# Substitutions in a minibinder against a cold shock domain protein

The target is a cold shock domain-containing protein from Actinomycetota, possibly a single domain of it.

Target sequence: MQGKMLWFNEEKEHGFILTDEGERLYVHRDGFSPGEIPVGRCAHLAVQFEVVEENGERRASGVSAISKDPSPRARRRGASRAAS

Starting binder: SAEIDRIITAYFFKMVKEDPKMYESIMSKIKSSSLRREFKRRVESVDVGEAEREFKRLLRENPNISKRTIELLFHGVAGEFLYAQ

None of these binders has been made or assayed, so every structure and binding effect is a prediction.

## Variant 1

The binder receives p.Thr69His and p.Leu72Tyr, both in helix 5. Thr69 grazes target Gly56 and Glu57, while Leu72 rests against target Tyr26. The predicted effect is negative, and the starting binder remains the working design. The variant cannot be placed reliably; two bulky rings may crowd the interface.

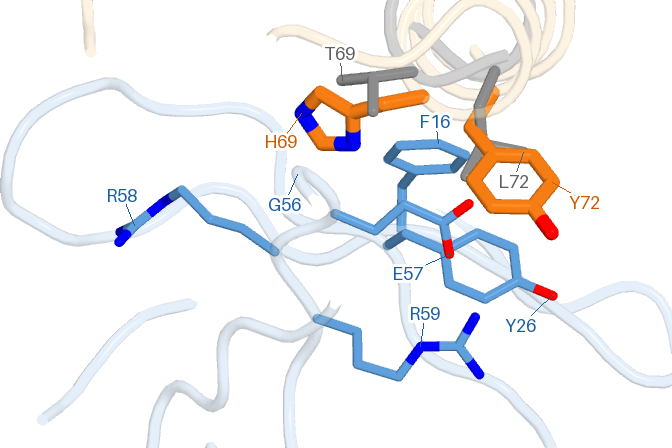
Binder p.Leu72Tyr and p.Thr69His, old side chains gray and new ones orange, with target residues including Tyr26, Gly56 and Glu57 in blue. Dashes in these pictures mark polar contacts in a single prediction; the discussion ignores those that don't recur across predictions.

## Variant 2

In helix 5, p.Leu72Val shortens the side chain against target Tyr26, and p.Glu80Arg replaces a glutamate that touches target Leu6 and forms a salt bridge with target Arg24. Predicted affinity is much lower, so both are dropped. No dependable arrangement emerges, though repulsion between the two arginines is a plausible cause.

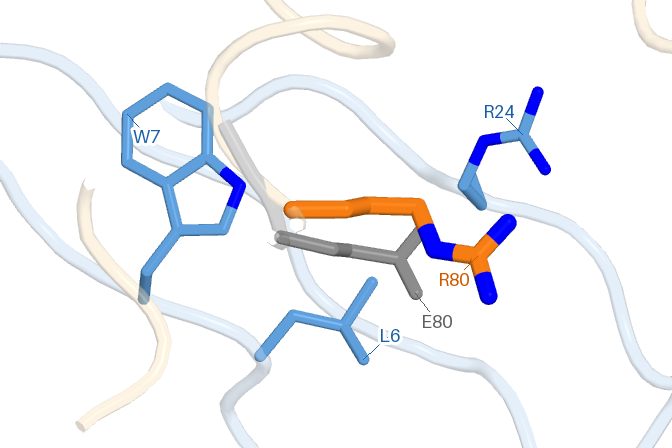
Binder p.Glu80Arg with target Leu6, Trp7 and Arg24.

## Variant 3

Also in helix 5, p.Arg68Lys changes the salt-bridge partner of target Glu57, and p.Gly79Tyr adds a ring where glycine skims target Trp7. The pair is predicted to destabilize the complex severely and is discarded. The binder's placement is uncertain. Since lysine preserves the charge, tyrosine's bulk seems the likelier problem.

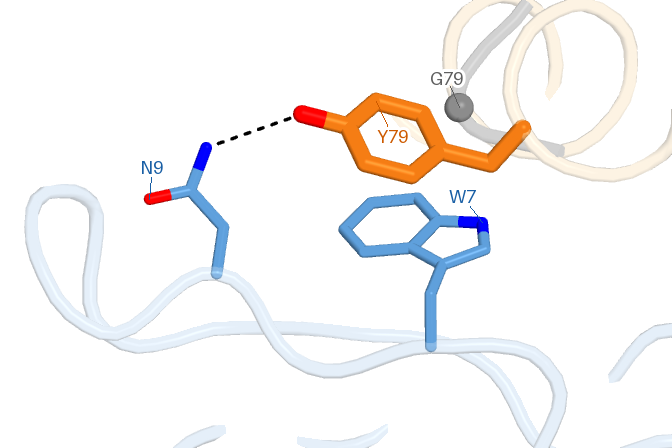
Binder p.Gly79Tyr with target Trp7 and Asn9.

## Variant 4

Here p.Ala2Gly removes a helix 1 methyl group lying against target Gly22, and p.Leu72Pro replaces the partner of target Tyr26. The modelled interface deteriorates sharply, and neither is kept. No trustworthy pose results. Proline lacks a backbone amide hydrogen and may distort helix 5, while glycine could loosen helix 1.

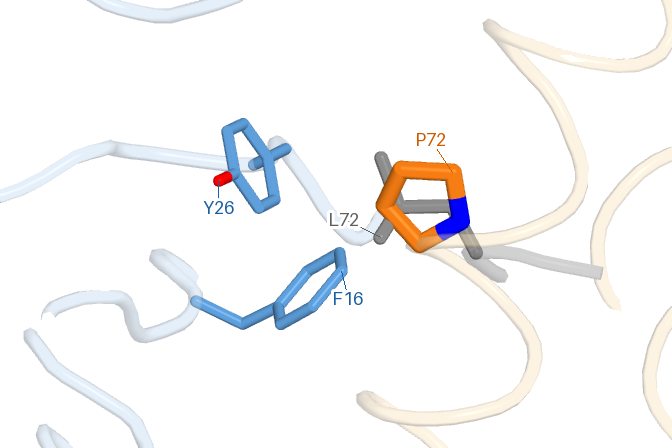
Binder p.Leu72Pro with target Phe16 and Tyr26.

## Variant 5

Late in helix 5, p.Glu80Lys reverses the charge facing target Arg24, and p.Tyr83Asn removes a ring contacting target Trp7, Asn9 and Lys12. The predicted effect is strongly negative, leaving the working design unchanged. New contacts cannot be assigned, but repulsion and lost aromatic packing could both contribute.

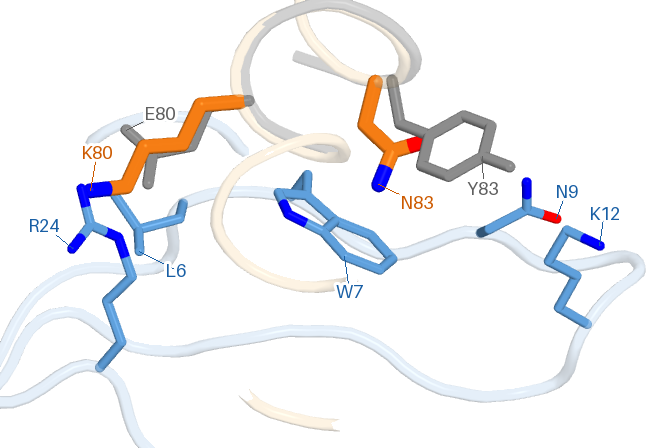
Binder p.Tyr83Asn and p.Glu80Lys, overlaid on the earlier pose, with target Trp7, Lys12 and Arg24.

## Variant 6

This variant combines p.Thr69Ala, beside target Gly56 and Glu57, with p.Gly76Leu, where the helix 5 backbone hydrogen-bonds to target Trp7. It is a far poorer predicted binder and is set aside. Its pose is unresolved; leucine may prevent the close approach that glycine allows.

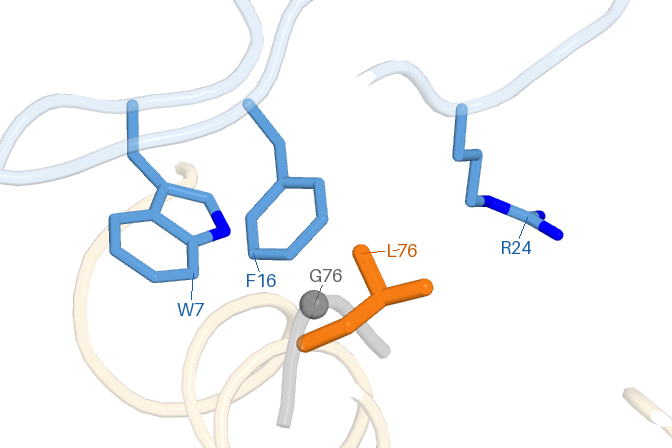
Binder p.Gly76Leu with target Trp7, Phe16 and Arg24.

## Variant 7

The middle of helix 5 takes p.Leu73Gln and p.His75Glu. Leu73 only brushes target Phe16 and Arg24, while His75 lies against target Trp7 and His14, hydrogen-bonding to the latter. Predicted affinity is higher, and both enter the working design.

Binder Gln73 hydrogen-bonds to the backbone of target Arg24. Glu75 retains the packing against target Trp7 and the bond to His14, and adds a salt bridge to target Lys12. These polar gains probably outweigh binder Tyr83 losing contact with target Asn9.

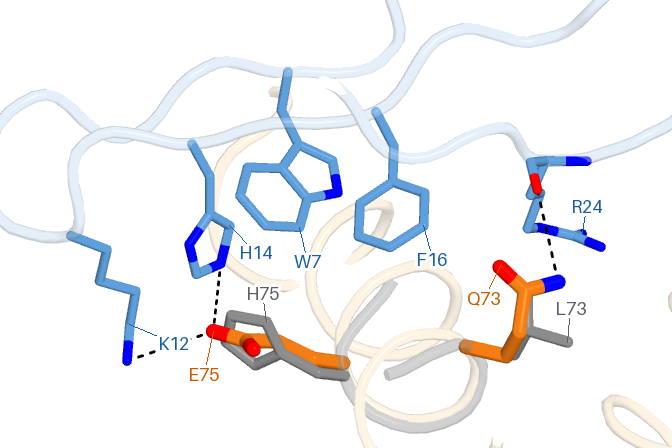
Binder p.His75Glu and p.Leu73Gln with target Trp7, Lys12, His14 and Arg24.

## Variant 8

Next, p.Ser66Arg alters a loop residue grazing target Glu57, and p.Val77Asp alters a helix 5 residue resting on target Arg24. The modelled interface deteriorates, so neither stays. Binder Arg66 gains a salt bridge to target Glu57, but Asp77 scarcely reaches target Arg24. Binder Asp5 also loses its packing against target Glu23 and Arg24 and its salt bridge to the latter. The losses around this arginine may outweigh the gain.

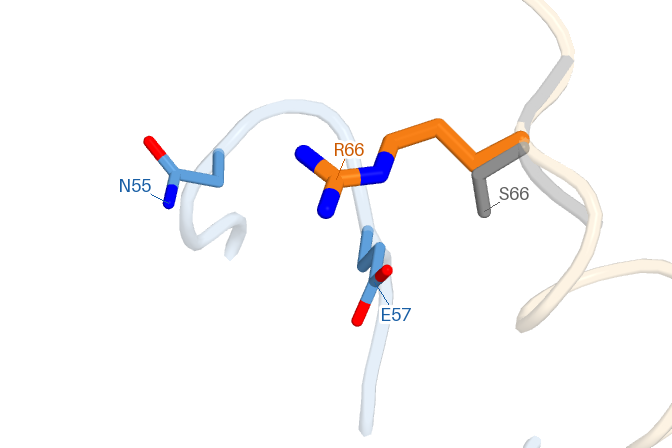
Binder p.Ser66Arg with target Asn55 and Glu57, the old binder overlaid on the new pose.

## Variant 9

With p.Gln73Met, the binder gives up an amide bonded to the target Arg24 backbone, while p.Ala84Gly trims a loop residue lightly touching target Leu6, Trp7 and Ala43. Predicted affinity is lower, and both are dropped. Met73 merely skims target Phe16, and Gly84 stays near target Leu6 and Trp7. The lost hydrogen bond or added flexibility could be responsible.

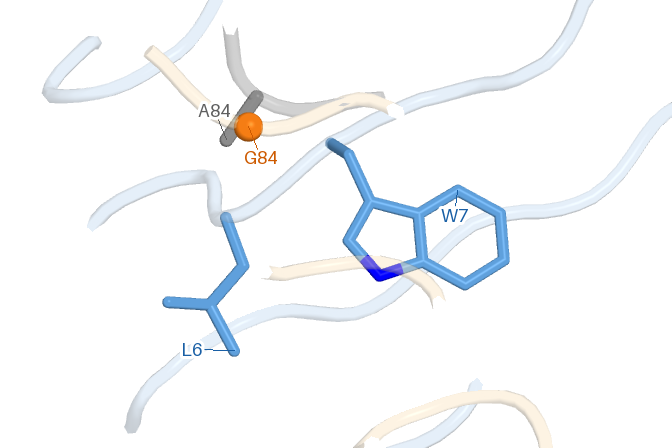
Binder p.Ala84Gly with target Leu6 and Trp7.

## Variant 10

The substitutions are p.Asp5Thr in helix 1 and p.Thr69Arg in helix 5. Asp5 contacts target Glu23 and Arg24, forming a salt bridge to the arginine and a hydrogen bond to its backbone; Thr69 hardly reaches target Gly56 and Glu57. The predicted effect is positive, and both are carried forward.

Thr5 preserves everything but the salt bridge. Arg69 pairs with target Glu23, hydrogen-bonds to the target Gly56 backbone and lies against target Glu57 and Arg58. Its reach may help despite the nearby positive charge, although neither substitution is tested alone.

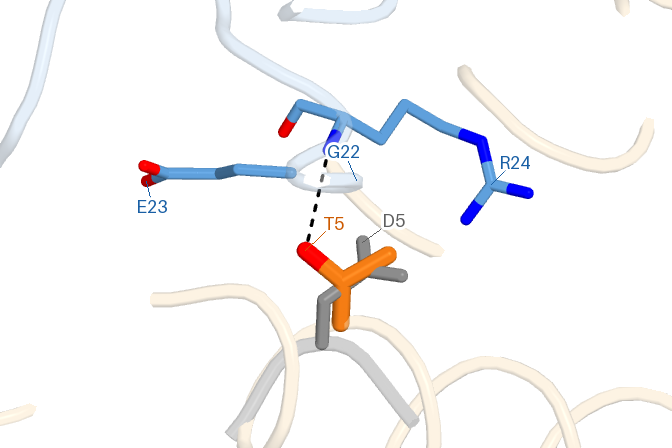
Binder p.Asp5Thr with target Gly22, Glu23 and Arg24.

## Variant 11

Now p.Ala2Leu enlarges the residue against target Gly22, and p.Tyr83Phe removes the hydroxyl from the ring against target Trp7 and Lys12. The result is a poorer predicted binder and is not retained. Both positions keep their partners, and Phe83 adds target Asn9. However, binder Ser1 loses its backbone hydrogen bond to target Glu23, and binder Arg69 its packing against target Arg58, suggesting an unfavorable shift in seating.

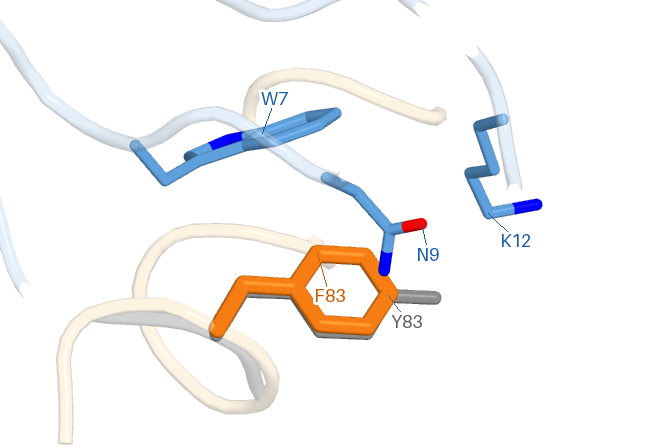
Binder p.Tyr83Phe with target Trp7, Asn9 and Lys12.

## Variant 12

Both p.Glu75Ile and p.Tyr83Trp replace residues touching target Trp7 and Lys12; Glu75 also makes polar bonds to target Lys12 and His14. Predicted affinity is essentially unchanged, and the working design stands. Ile75 keeps only target Trp7, while Trp83 adds target Asn9, and binder residues 5, 68 and 69 adjust their contacts. Added nonpolar surface may offset the lost polar bonds.

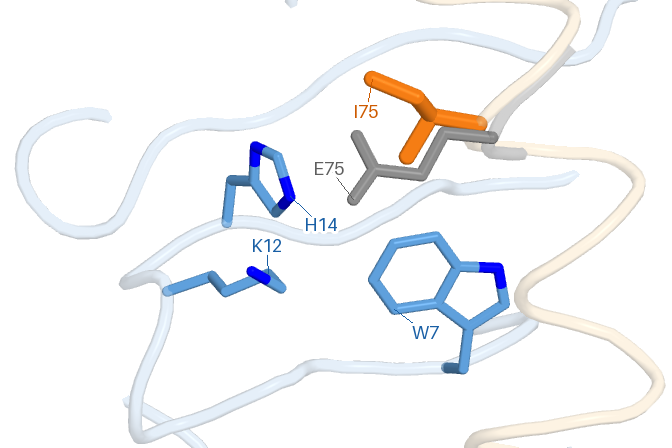
Binder p.Glu75Ile with target Trp7, Lys12 and His14.

## Variant 13

Helix 5 receives p.Val77Asp, where valine meets target Arg24, and p.Gly79Phe, where glycine skims target Trp7. Together they are predicted to destabilize the complex greatly, and both are rejected. No reliable pose is found. The result echoes variants 3 and 8, suggesting little room at binder position 79 and a preference for nonpolar contact at 77.

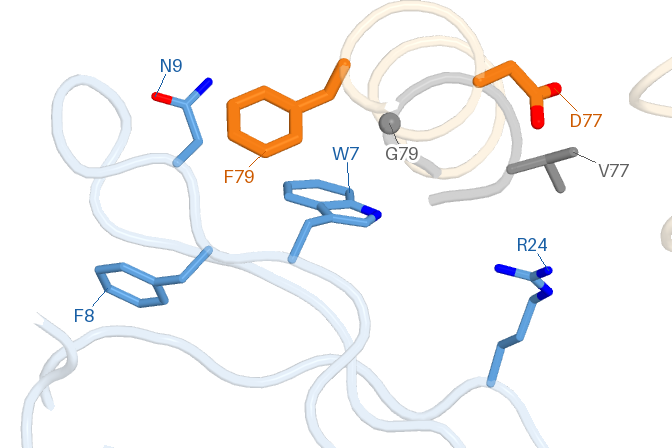
Binder p.Gly79Phe and p.Val77Asp with target Trp7, Phe8, Asn9 and Arg24.

## Variant 14

In the loop, p.Ile65Leu changes a residue grazing target Gly56. In helix 5, p.Glu80Leu replaces the glutamate that touches target Leu6 and pairs with target Arg24. The modelled interface improves, and both join the working design.

Leu65 makes no lasting contact, and Leu80 keeps target Leu6 but forfeits the salt bridge. Meanwhile, binder Gln73 gains hydrogen bonds to target Arg24, which may compensate while leucine gives target Leu6 a nonpolar neighbor.

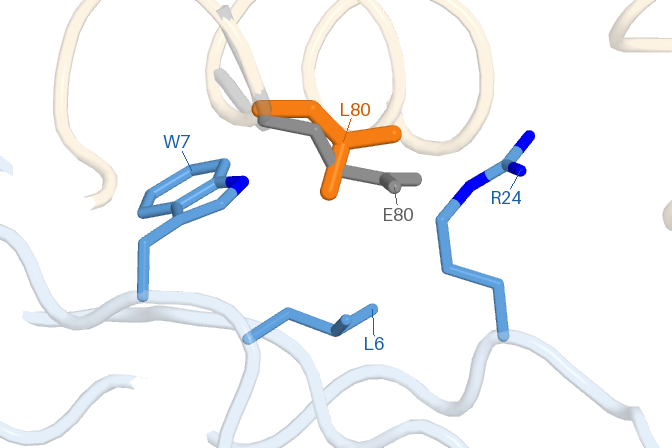
Binder p.Glu80Leu with target Leu6, Trp7 and Arg24.

## Variant 15

Two helix 5 charges are removed by p.Arg69Ile and p.Glu75Val. Arg69 engages target Glu23, Gly56 and Arg58, and Glu75 engages target Trp7, Lys12 and His14. The predicted effect is about neutral, so neither is adopted. Ile69 rests on target Glu57 and Val75 on target Trp7, while binder Tyr83 trades target Lys12 for Asn9. Nonpolar packing and relief from repulsion by target Arg58 may balance the lost salt bridges.

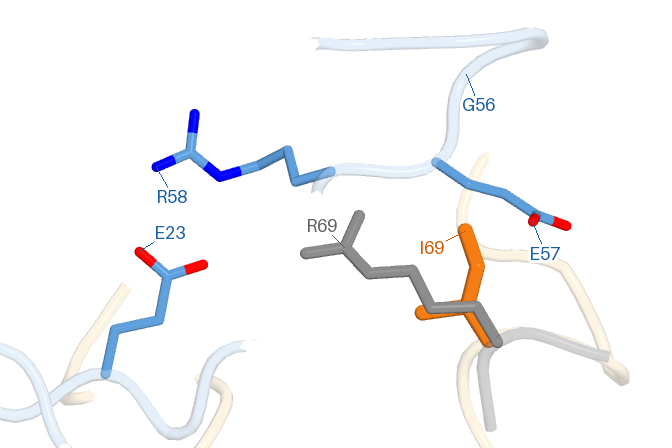
Binder p.Arg69Ile with target Glu23, Gly56, Glu57 and Arg58.

## Variant 16

Starting residues return with p.Gln73Leu and p.Leu80Glu. Gln73 hydrogen-bonds to target Arg24, and Leu80 touches target Leu6. Predicted affinity holds roughly steady, and the working design is retained. Leu73 loses those bonds, but Glu80 restores the salt bridge, suggesting alternative ways to satisfy target Arg24. Binder Arg69 also leaves target Glu23 for target Glu57 and the Arg58 backbone.

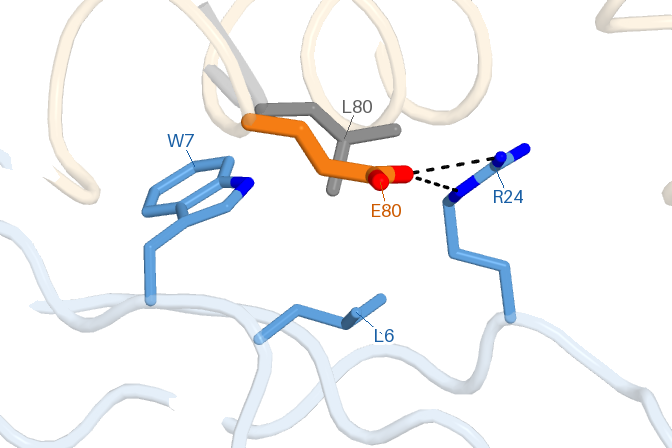
Binder p.Leu80Glu with target Leu6, Trp7 and Arg24.

## What the predictions favor

Variant 14 is the best design, with much higher predicted affinity than the start. It carries p.Asp5Thr, p.Ile65Leu, p.Thr69Arg, p.Leu73Gln, p.His75Glu and p.Glu80Leu.

Final binder: SAEITRIITAYFFKMVKEDPKMYESIMSKIKSSSLRREFKRRVESVDVGEAEREFKRLLRENPNLSKRRIELQFEGVAGLFLYAQ

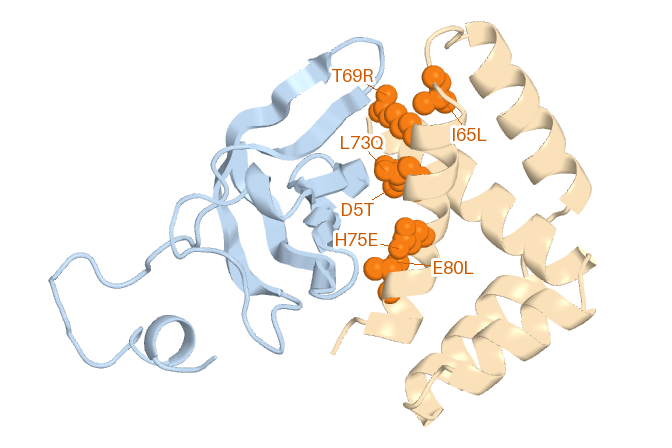
The final complex, target pale blue and binder pale orange, with side chains that differ from the start as orange spheres.

Because substitutions come in pairs, preferences at single positions are inferences. The predictions favor binder helix 5 lying close against the target's strands, with glycines at 76 and 79 near target Trp7. Around them, they favor leucine at 72 against target Tyr26, valine at 77 against target Arg24, and an aromatic ring at 83 against target Trp7 and Lys12.

Target Arg24 is the polar hub, engaged by binder Thr5 and Thr9 together with Gln73 or Glu80. When Gln73 is present, leucine suits position 80. Binder Arg69 and Glu75 complement target Glu23 and Lys12, although branched nonpolar residues there fare about equally well, and binder Arg68 pairs with target Glu57.

The predictions favor avoiding bulk at binder positions 76 and 79, positive charge at 80, aspartate at 77, and tyrosine, valine or proline at 72.